# Nanobody variants against Cuniculiplasma ribonuclease P protein component 4

Target sequence: MKPNKNETRNVALKRIDYLYNLMNSESVVPKSEIVKQIEKLSVRFDITLSKNIKRSYCKNCKYPYEHNYRLRIKKGKVLVTCLNCNNIRRFDISH

Starting nanobody (VHH): EVQLVESGGGVVQPGGSLRLSCVASRIGYRLDLAAWYRQTPGNQRDWLATITDTGETKYADSVKGRFTVSRDNAKNTVYLQMNSLRPEDTALYYCRDGQTGYWGQGTLVTVSS

A model of the two together, with the target as the first chain:
Amino acid sequence: MKPNKNETRNVALKRIDYLYNLMNSESVVPKSEIVKQIEKLSVRFDITLSKNIKRSYCKNCKYPYEHNYRLRIKKGKVLVTCLNCNNIRRFDISH
Amino acid sequence: EVQLVESGGGVVQPGGSLRLSCVASRIGYRLDLAAWYRQTPGNQRDWLATITDTGETKYADSVKGRFTVSRDNAKNTVYLQMNSLRPEDTALYYCRDGQTGYWGQGTLVTVSS
């Protein structure tokens, strides 16, 4: 029979966790493809990704930051520069 | 799962000093973007200071010149040095990881004669 919505969502959550851990390991799969797959699951199953996951990769190039980023503080904002594609994300320092 | 642990709170007289510490519970975890906040009963948490992994800092006007945020990367620890304390500095002080958005449990500072 059809799994209920909570069971399907729980499977998706576990898959997102697996992919997040895979993103942090050595793999033959390009890490940007792992990130895209996480995003697909998030959209498909209406899952809000935790800040830990959302902030772990660049939204422009979809590559994990790891430690390949630069932080700066400018006029009440934190600027995160992706060193892979130079895209800049900003958010309020007080948030 | 990572937890932030603040310490160093206590009771101090006006004009006194305290140093708060914040450390992440997991070995190998980096606290690249750390912030200090404080909260009094019935109020929102007030941002005080932020420090990056390279030591860049920013302070709220209310504490500028009295509070100093610093870090020791070898110990993976962030500090808040609070000088010239006043009764209005009495609050629960929180460390926050700006990367994850998670909060520590808080450490209580009481400034009273």

The site on the target comprised helical residues K51, N52 and R55, strand residues Y69, L71, R72, I73, V78 and F91, and loop residues H67, I93, S94 and H95. The starting nanobody met it with all three CDRs and with framework residues Y37 and W47.

All structures and binding outcomes here were computed, with no affinity measurement behind them. Numbering is sequential along each chain and follows no antibody scheme. Residues belong to the nanobody unless labelled as the target's. Each variant was built on, and compared with, the running best, initially the starting design.

## T50E

T50 in CDR2 rested against target I93. Replacing it with glutamate brought a large predicted loss. No reliable pose emerged, plausibly because a longer, charged side chain is costly to bury against isoleucine.

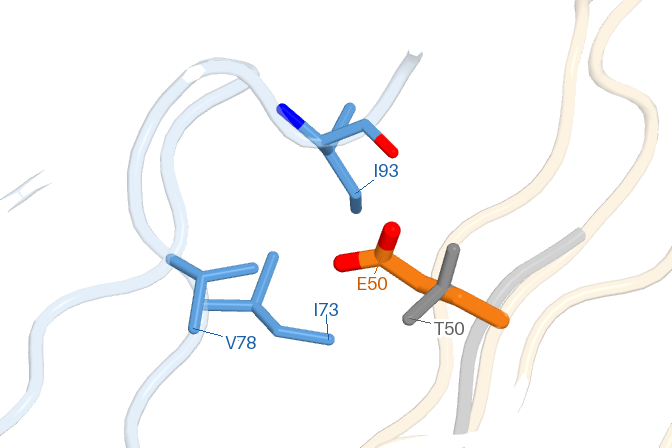
T50E laid onto the earlier pose near target I73, V78 and I93, with the old side chain gray, the new one orange and target residues blue. Dashes in these pictures mark polar contacts in a single prediction; the text goes by what most predictions agree on, which may be fewer bonds.

## E56Q + K58I

In CDR2, E56 lay against target R72 and I73 and hydrogen-bonded to the I73 backbone, while K58 contacted target I93. The variant scored far below the running best and could not be placed with confidence. Losing an acid beside arginine or adding a branched side chain at 58 could each have been responsible.

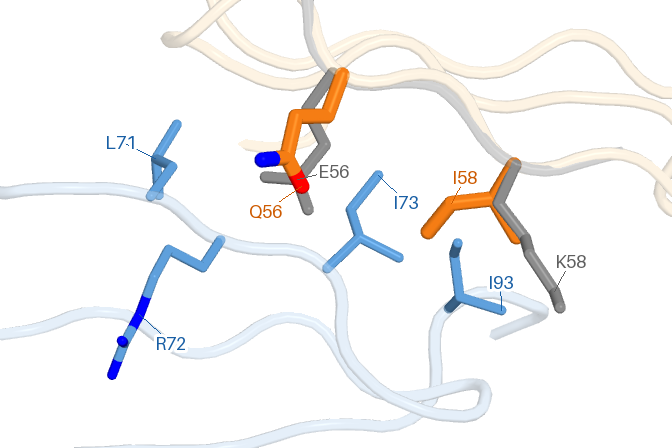
E56Q + K58I laid onto the earlier pose, with target L71, R72, I73 and I93.

## D32G + T52P

D32 in CDR1 hydrogen-bonded to target Y69, and T52 in CDR2 leaned on target I73. The pair gave a predicted loss, with an uncertain pose. Glycine cannot make that side-chain bond and proline restricts the backbone, so either may have unsettled its loop.

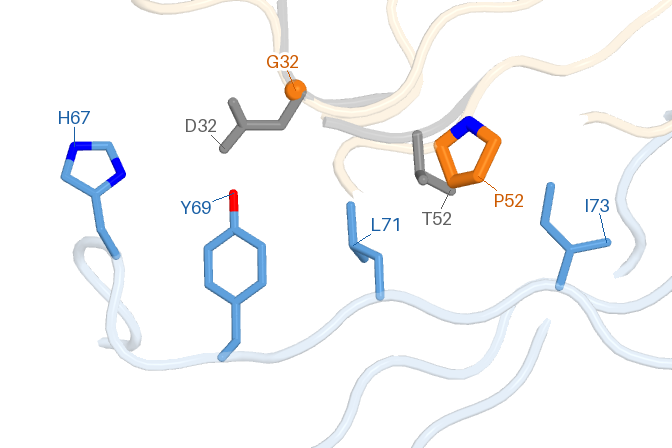
D32G + T52P laid onto the earlier pose, with target H67, Y69, L71 and I73.

## T100I + G101Q

In CDR3, T100 touched target N52, whereas G101 had no steady partner. This variant scored below the running best. Its binding mode was unresolved, but a nonpolar group beside asparagine or the loss of glycine's flexibility might have hurt.

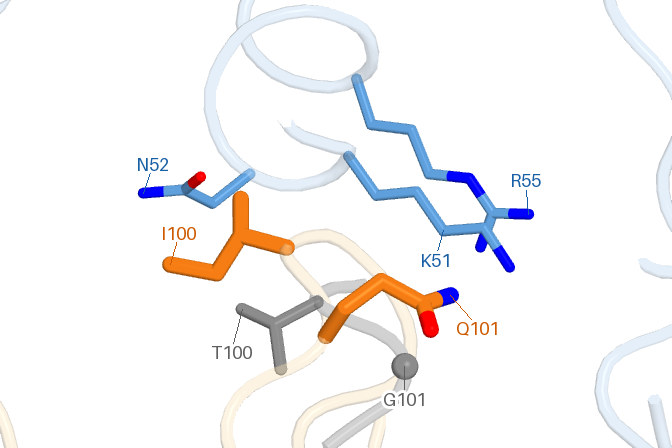
T100I + G101Q with target K51, N52 and R55.

## L33Y + R96D

L33 in CDR1 sat against target V78 and F91. R96 in CDR3 hydrogen-bonded to the backbone of target H95, close to the like charge of target K51. The predicted loss was large, and no dependable pose was found. Aspartate removed the charge repulsion in principle, but it may have been too short to reach H95, or tyrosine may have crowded the hydrophobic patch.

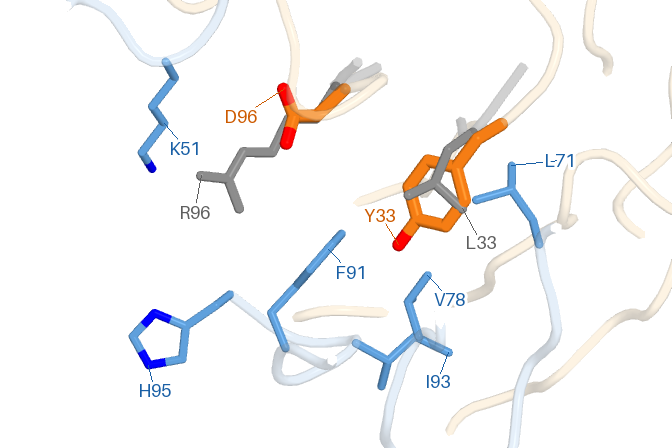
L33Y + R96D laid onto the earlier pose, with target K51, L71, V78, F91, I93 and H95.

## R96W

Here R96, between target K51 and H95, was replaced alone. Tryptophan scored far below the running best and left the pose undetermined. Arginine's flexible, hydrogen-bonding side chain apparently mattered more than the repulsion from the nearby lysine.

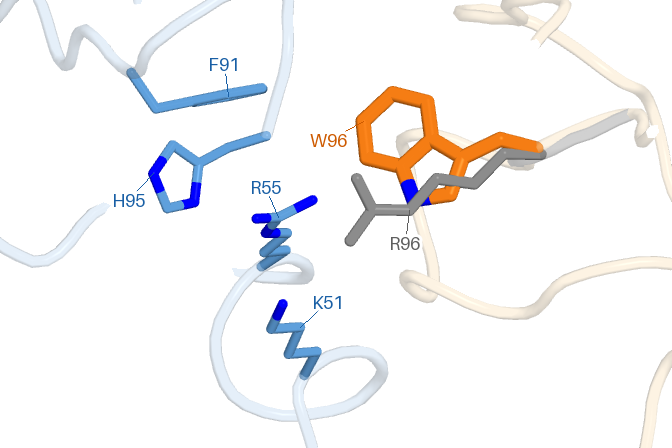
R96W laid onto the earlier pose, with target K51, R55, F91 and H95.

## K58S

K58 had reached from CDR2 to target I93. Serine produced a predicted gain, and this variant became the running best.

S58 contacted target I73 instead. L33 and A35 now met target I93, and D32 added a hydrogen bond to target H67, while W47 left I93 and Y37 lost its bond to the target S94 backbone. A smaller side chain probably let the nanobody settle differently against the hydrophobic surface.

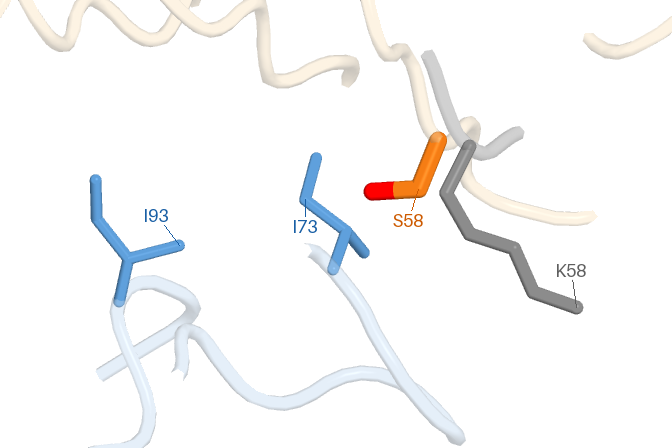
K58S with target I73 and I93.

## L33I + S58I

L33 now contacted target V78, F91 and I93, and S58 touched target I73. Isoleucine at both positions caused a large predicted loss, with no trustworthy pose. Renewed bulk at 58 would fit the earlier results there, although branching nearer the backbone at 33 could also have spoiled the fit.

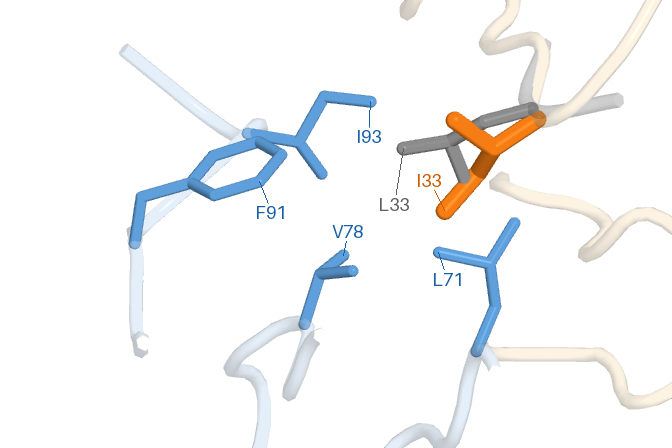
L33I laid onto the earlier pose, with target L71, V78, F91 and I93.

## E56N

In the running best, E56 formed a salt bridge with target R72 and a hydrogen bond to the target I73 backbone. The asparagine variant scored lower. N56 only grazed target L71, R72 and I73, suggesting that a shorter, neutral side chain could sustain neither interaction.

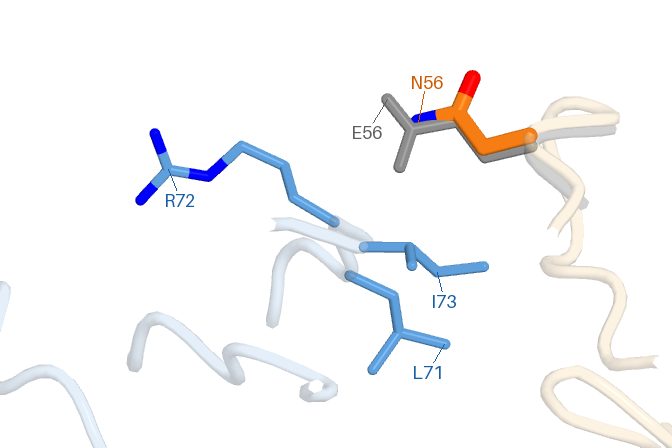
E56N with target L71, R72 and I73.

## T57S

T57 in CDR2 made only glancing contact with target I73. Serine left predicted binding essentially unchanged and was not carried forward. The contact stayed marginal, so the threonine methyl probably contributed little. A backbone hydrogen bond between T100 and target N52 also disappeared, without evident cost.

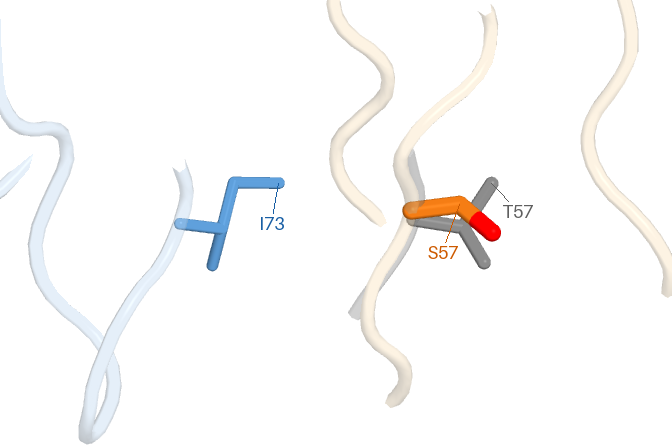
T57S with target I73.

## T52Y

T52 was nestled against target L71 and I73. With tyrosine there, the design scored far below the running best. No convincing pose remained, and the likeliest reading is that an aromatic ring was too large for the space threonine had filled.

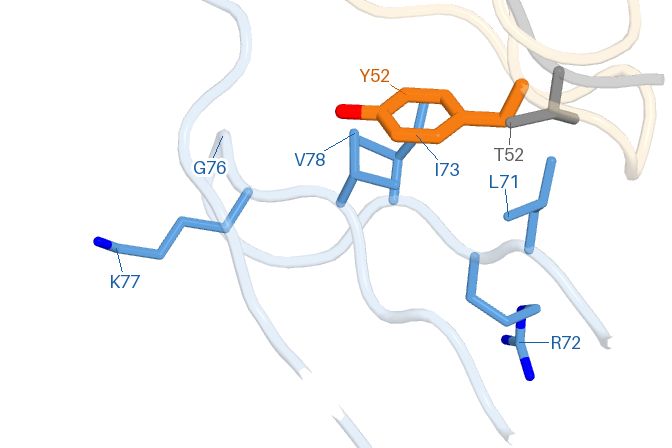
T52Y laid onto the earlier pose, with target L71, R72, I73, G76, K77 and V78.

## R30Q + L33Y

In CDR1, R30 lay along target H67, and L33 covered target V78, F91 and I93. A large predicted loss followed, and the complex could not be modelled reliably. Tyrosine at 33 was again a suspect on grounds of size, but it was never tested alone.

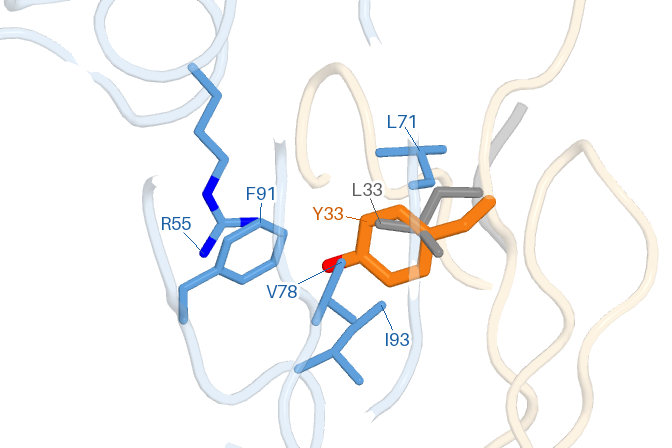
L33Y laid onto the earlier pose, with target R55, L71, V78, F91 and I93.

## R30N + T100Y

R30 contacted target H67, while T100 both touched target N52 and shared a backbone hydrogen bond with it. The combination scored below the running best.

N30 scarcely reached H67, and Y100 left N52 for target R55 and S56. L33 and A35 lost target I93, W47 regained it, and R96 came close to the like charge of target R55. Either replacement may have shifted the nanobody into this less favorable arrangement.

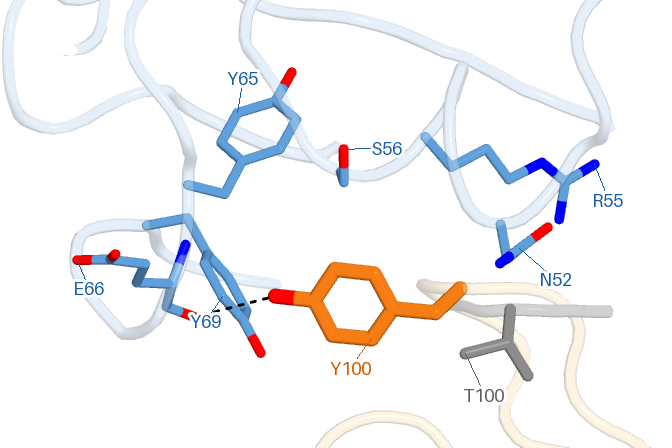
T100Y with target N52, R55, S56, Y65, E66 and Y69.

## Q99M

Q99 in CDR3 brushed target K51, N52, R55, Y69 and F91 without engaging any firmly. Methionine gave a predicted gain and joined K58S in the running best.

M99 settled against target Y69 and F91, although L33 lost F91 and A35 lost target I93. A flexible, nonpolar side chain probably suited the two aromatic rings better than an amide did.

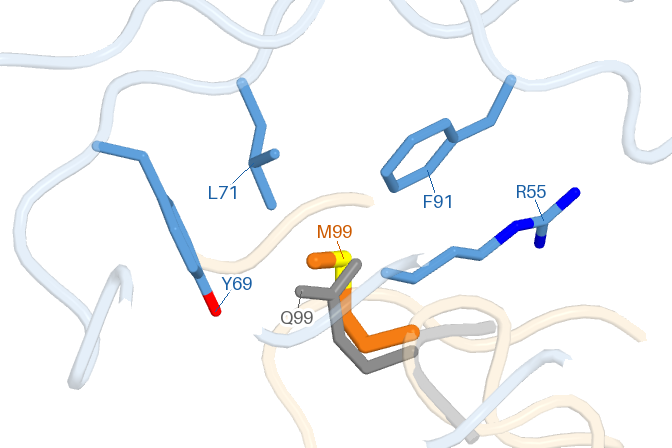
Q99M with target R55, Y69, L71 and F91.

## T54S

T54 in CDR2 lay at the fringe of the interface, just reaching target L71. The serine variant scored about level with the running best and did not displace it. S54 made the same faint contact, consistent with a dispensable methyl group.

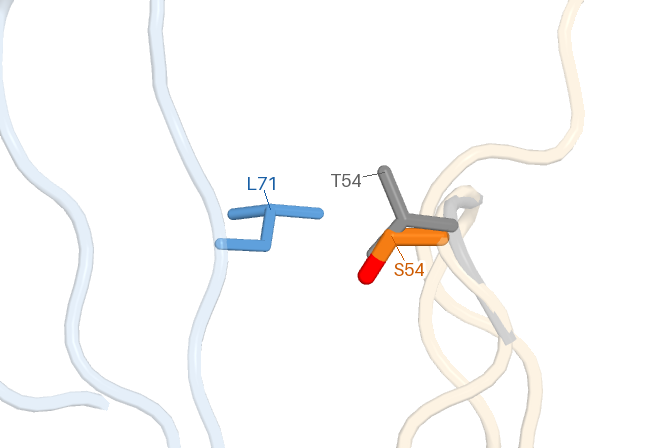
T54S with target L71.

## E56D + T100I

E56 lay against target R72 and I73 and bonded to the I73 backbone, while T100 held its contact and backbone bond with target N52. Together these replacements amounted to a predicted loss.

D56 kept only the I73 contact. I100 still touched N52, but its backbone bond was gone, as was a hydrogen bond from Y102 to N52. Aspartate may have been too short despite its charge, though the effect of T100I could not be separated.

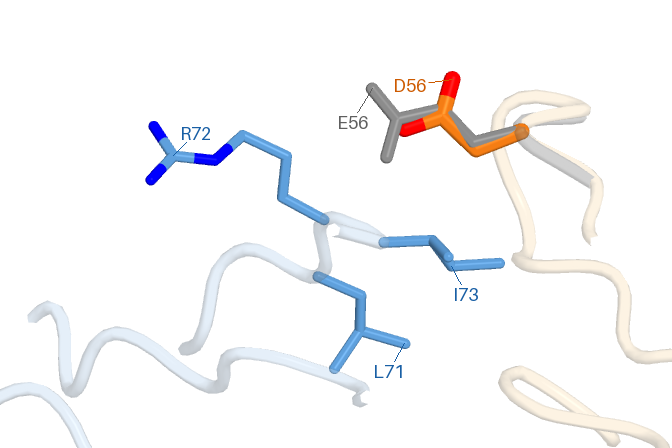
E56D with target L71, R72 and I73.

## R30K

R30 ran alongside target H67. Lysine made no appreciable difference to predicted binding, so arginine stayed. K30 preserved the contact, suggesting that either long, basic side chain could serve.

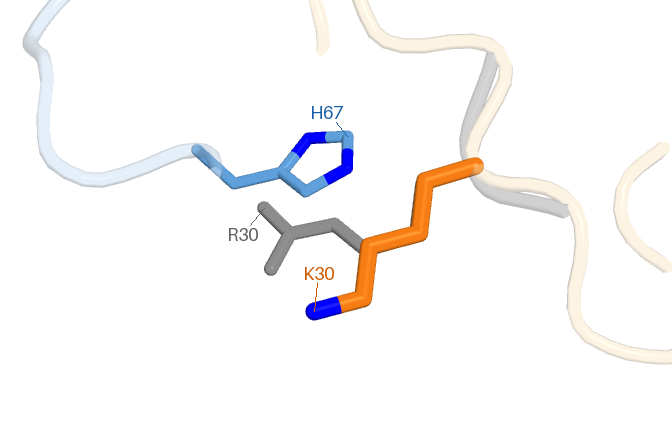
R30K with target H67.

## T54S + S58G

In CDR2, T54 skimmed target L71 and S58 rested on target I73. The variant scored above the running best and replaced it.

S54 remained peripheral, and G58 only lightly touched target I73 and I93. T50 gave up I73 but gained a hydrogen bond to the I93 backbone, and Y37 moved its bond from that backbone to target S94. L33 recovered target F91 as M99 lost it. Since T54S alone had been neutral on the same design, S58G was the likely source of the gain, perhaps by giving its neighbors more room.

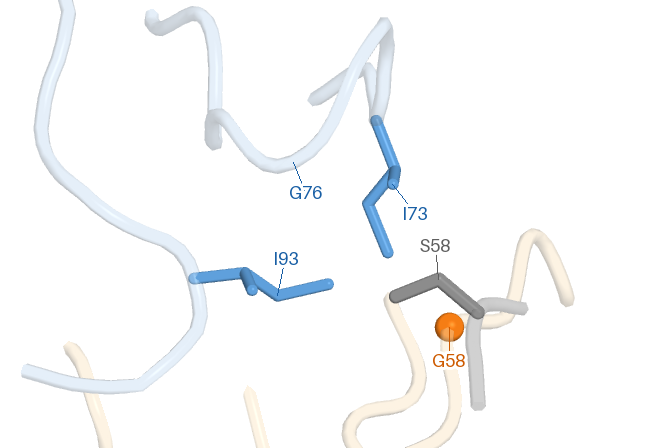
S58G with target I73, G76 and I93.

## T54S + K58G + Q99M relative to the start

The overall best carried these three replacements. It scored far above the starting design, and its predicted interface was confident.

Final sequence: EVQLVESGGGVVQPGGSLRLSCVASRIGYRLDLAAWYRQTPGNQRDWLATITDSGETGYADSVKGRFTVSRDNAKNTVYLQMNSLRPEDTALYYCRDGMTGYWGQGTLVTVSS

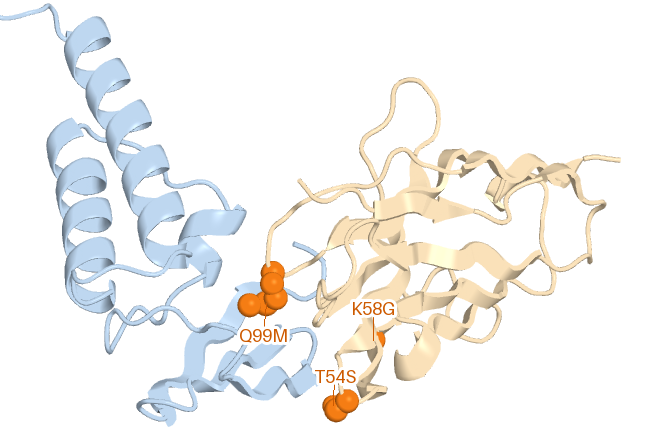
The whole final complex, with the target pale blue, the nanobody pale orange and side chains that differ from the start as orange spheres.

## What the predictions favor on this target

The predictions favored compact side chains over the target's hydrophobic surface: L33 on target V78 and F91, T50 on target I93, and T52 on target L71 and I73. Framework W47 also covered I93, and Y37 bonded to the target S94 backbone. The predicted gains came with serine or glycine at 58 and with nonpolar methionine at 99, beside target Y69.

Around that core, the models favored glutamate at 56, with the charge and reach to engage target R72 and the I73 backbone. Arginine or lysine at 30 served against target H67, and D32 hydrogen-bonded to target H67 and Y69. In CDR3, the G98 backbone bonded to target R55, T100 met target N52, and R96 was best kept despite nearby target K51. Positions 54 and 57 accepted threonine or serine.

Single replacements argued against glutamate at 50, tyrosine at 52, asparagine at 56 and tryptophan at 96. Isoleucine at 58 and changes to D32, L33 or T100 also accompanied predicted losses, but only in pairs, so the case for avoiding them is less certain.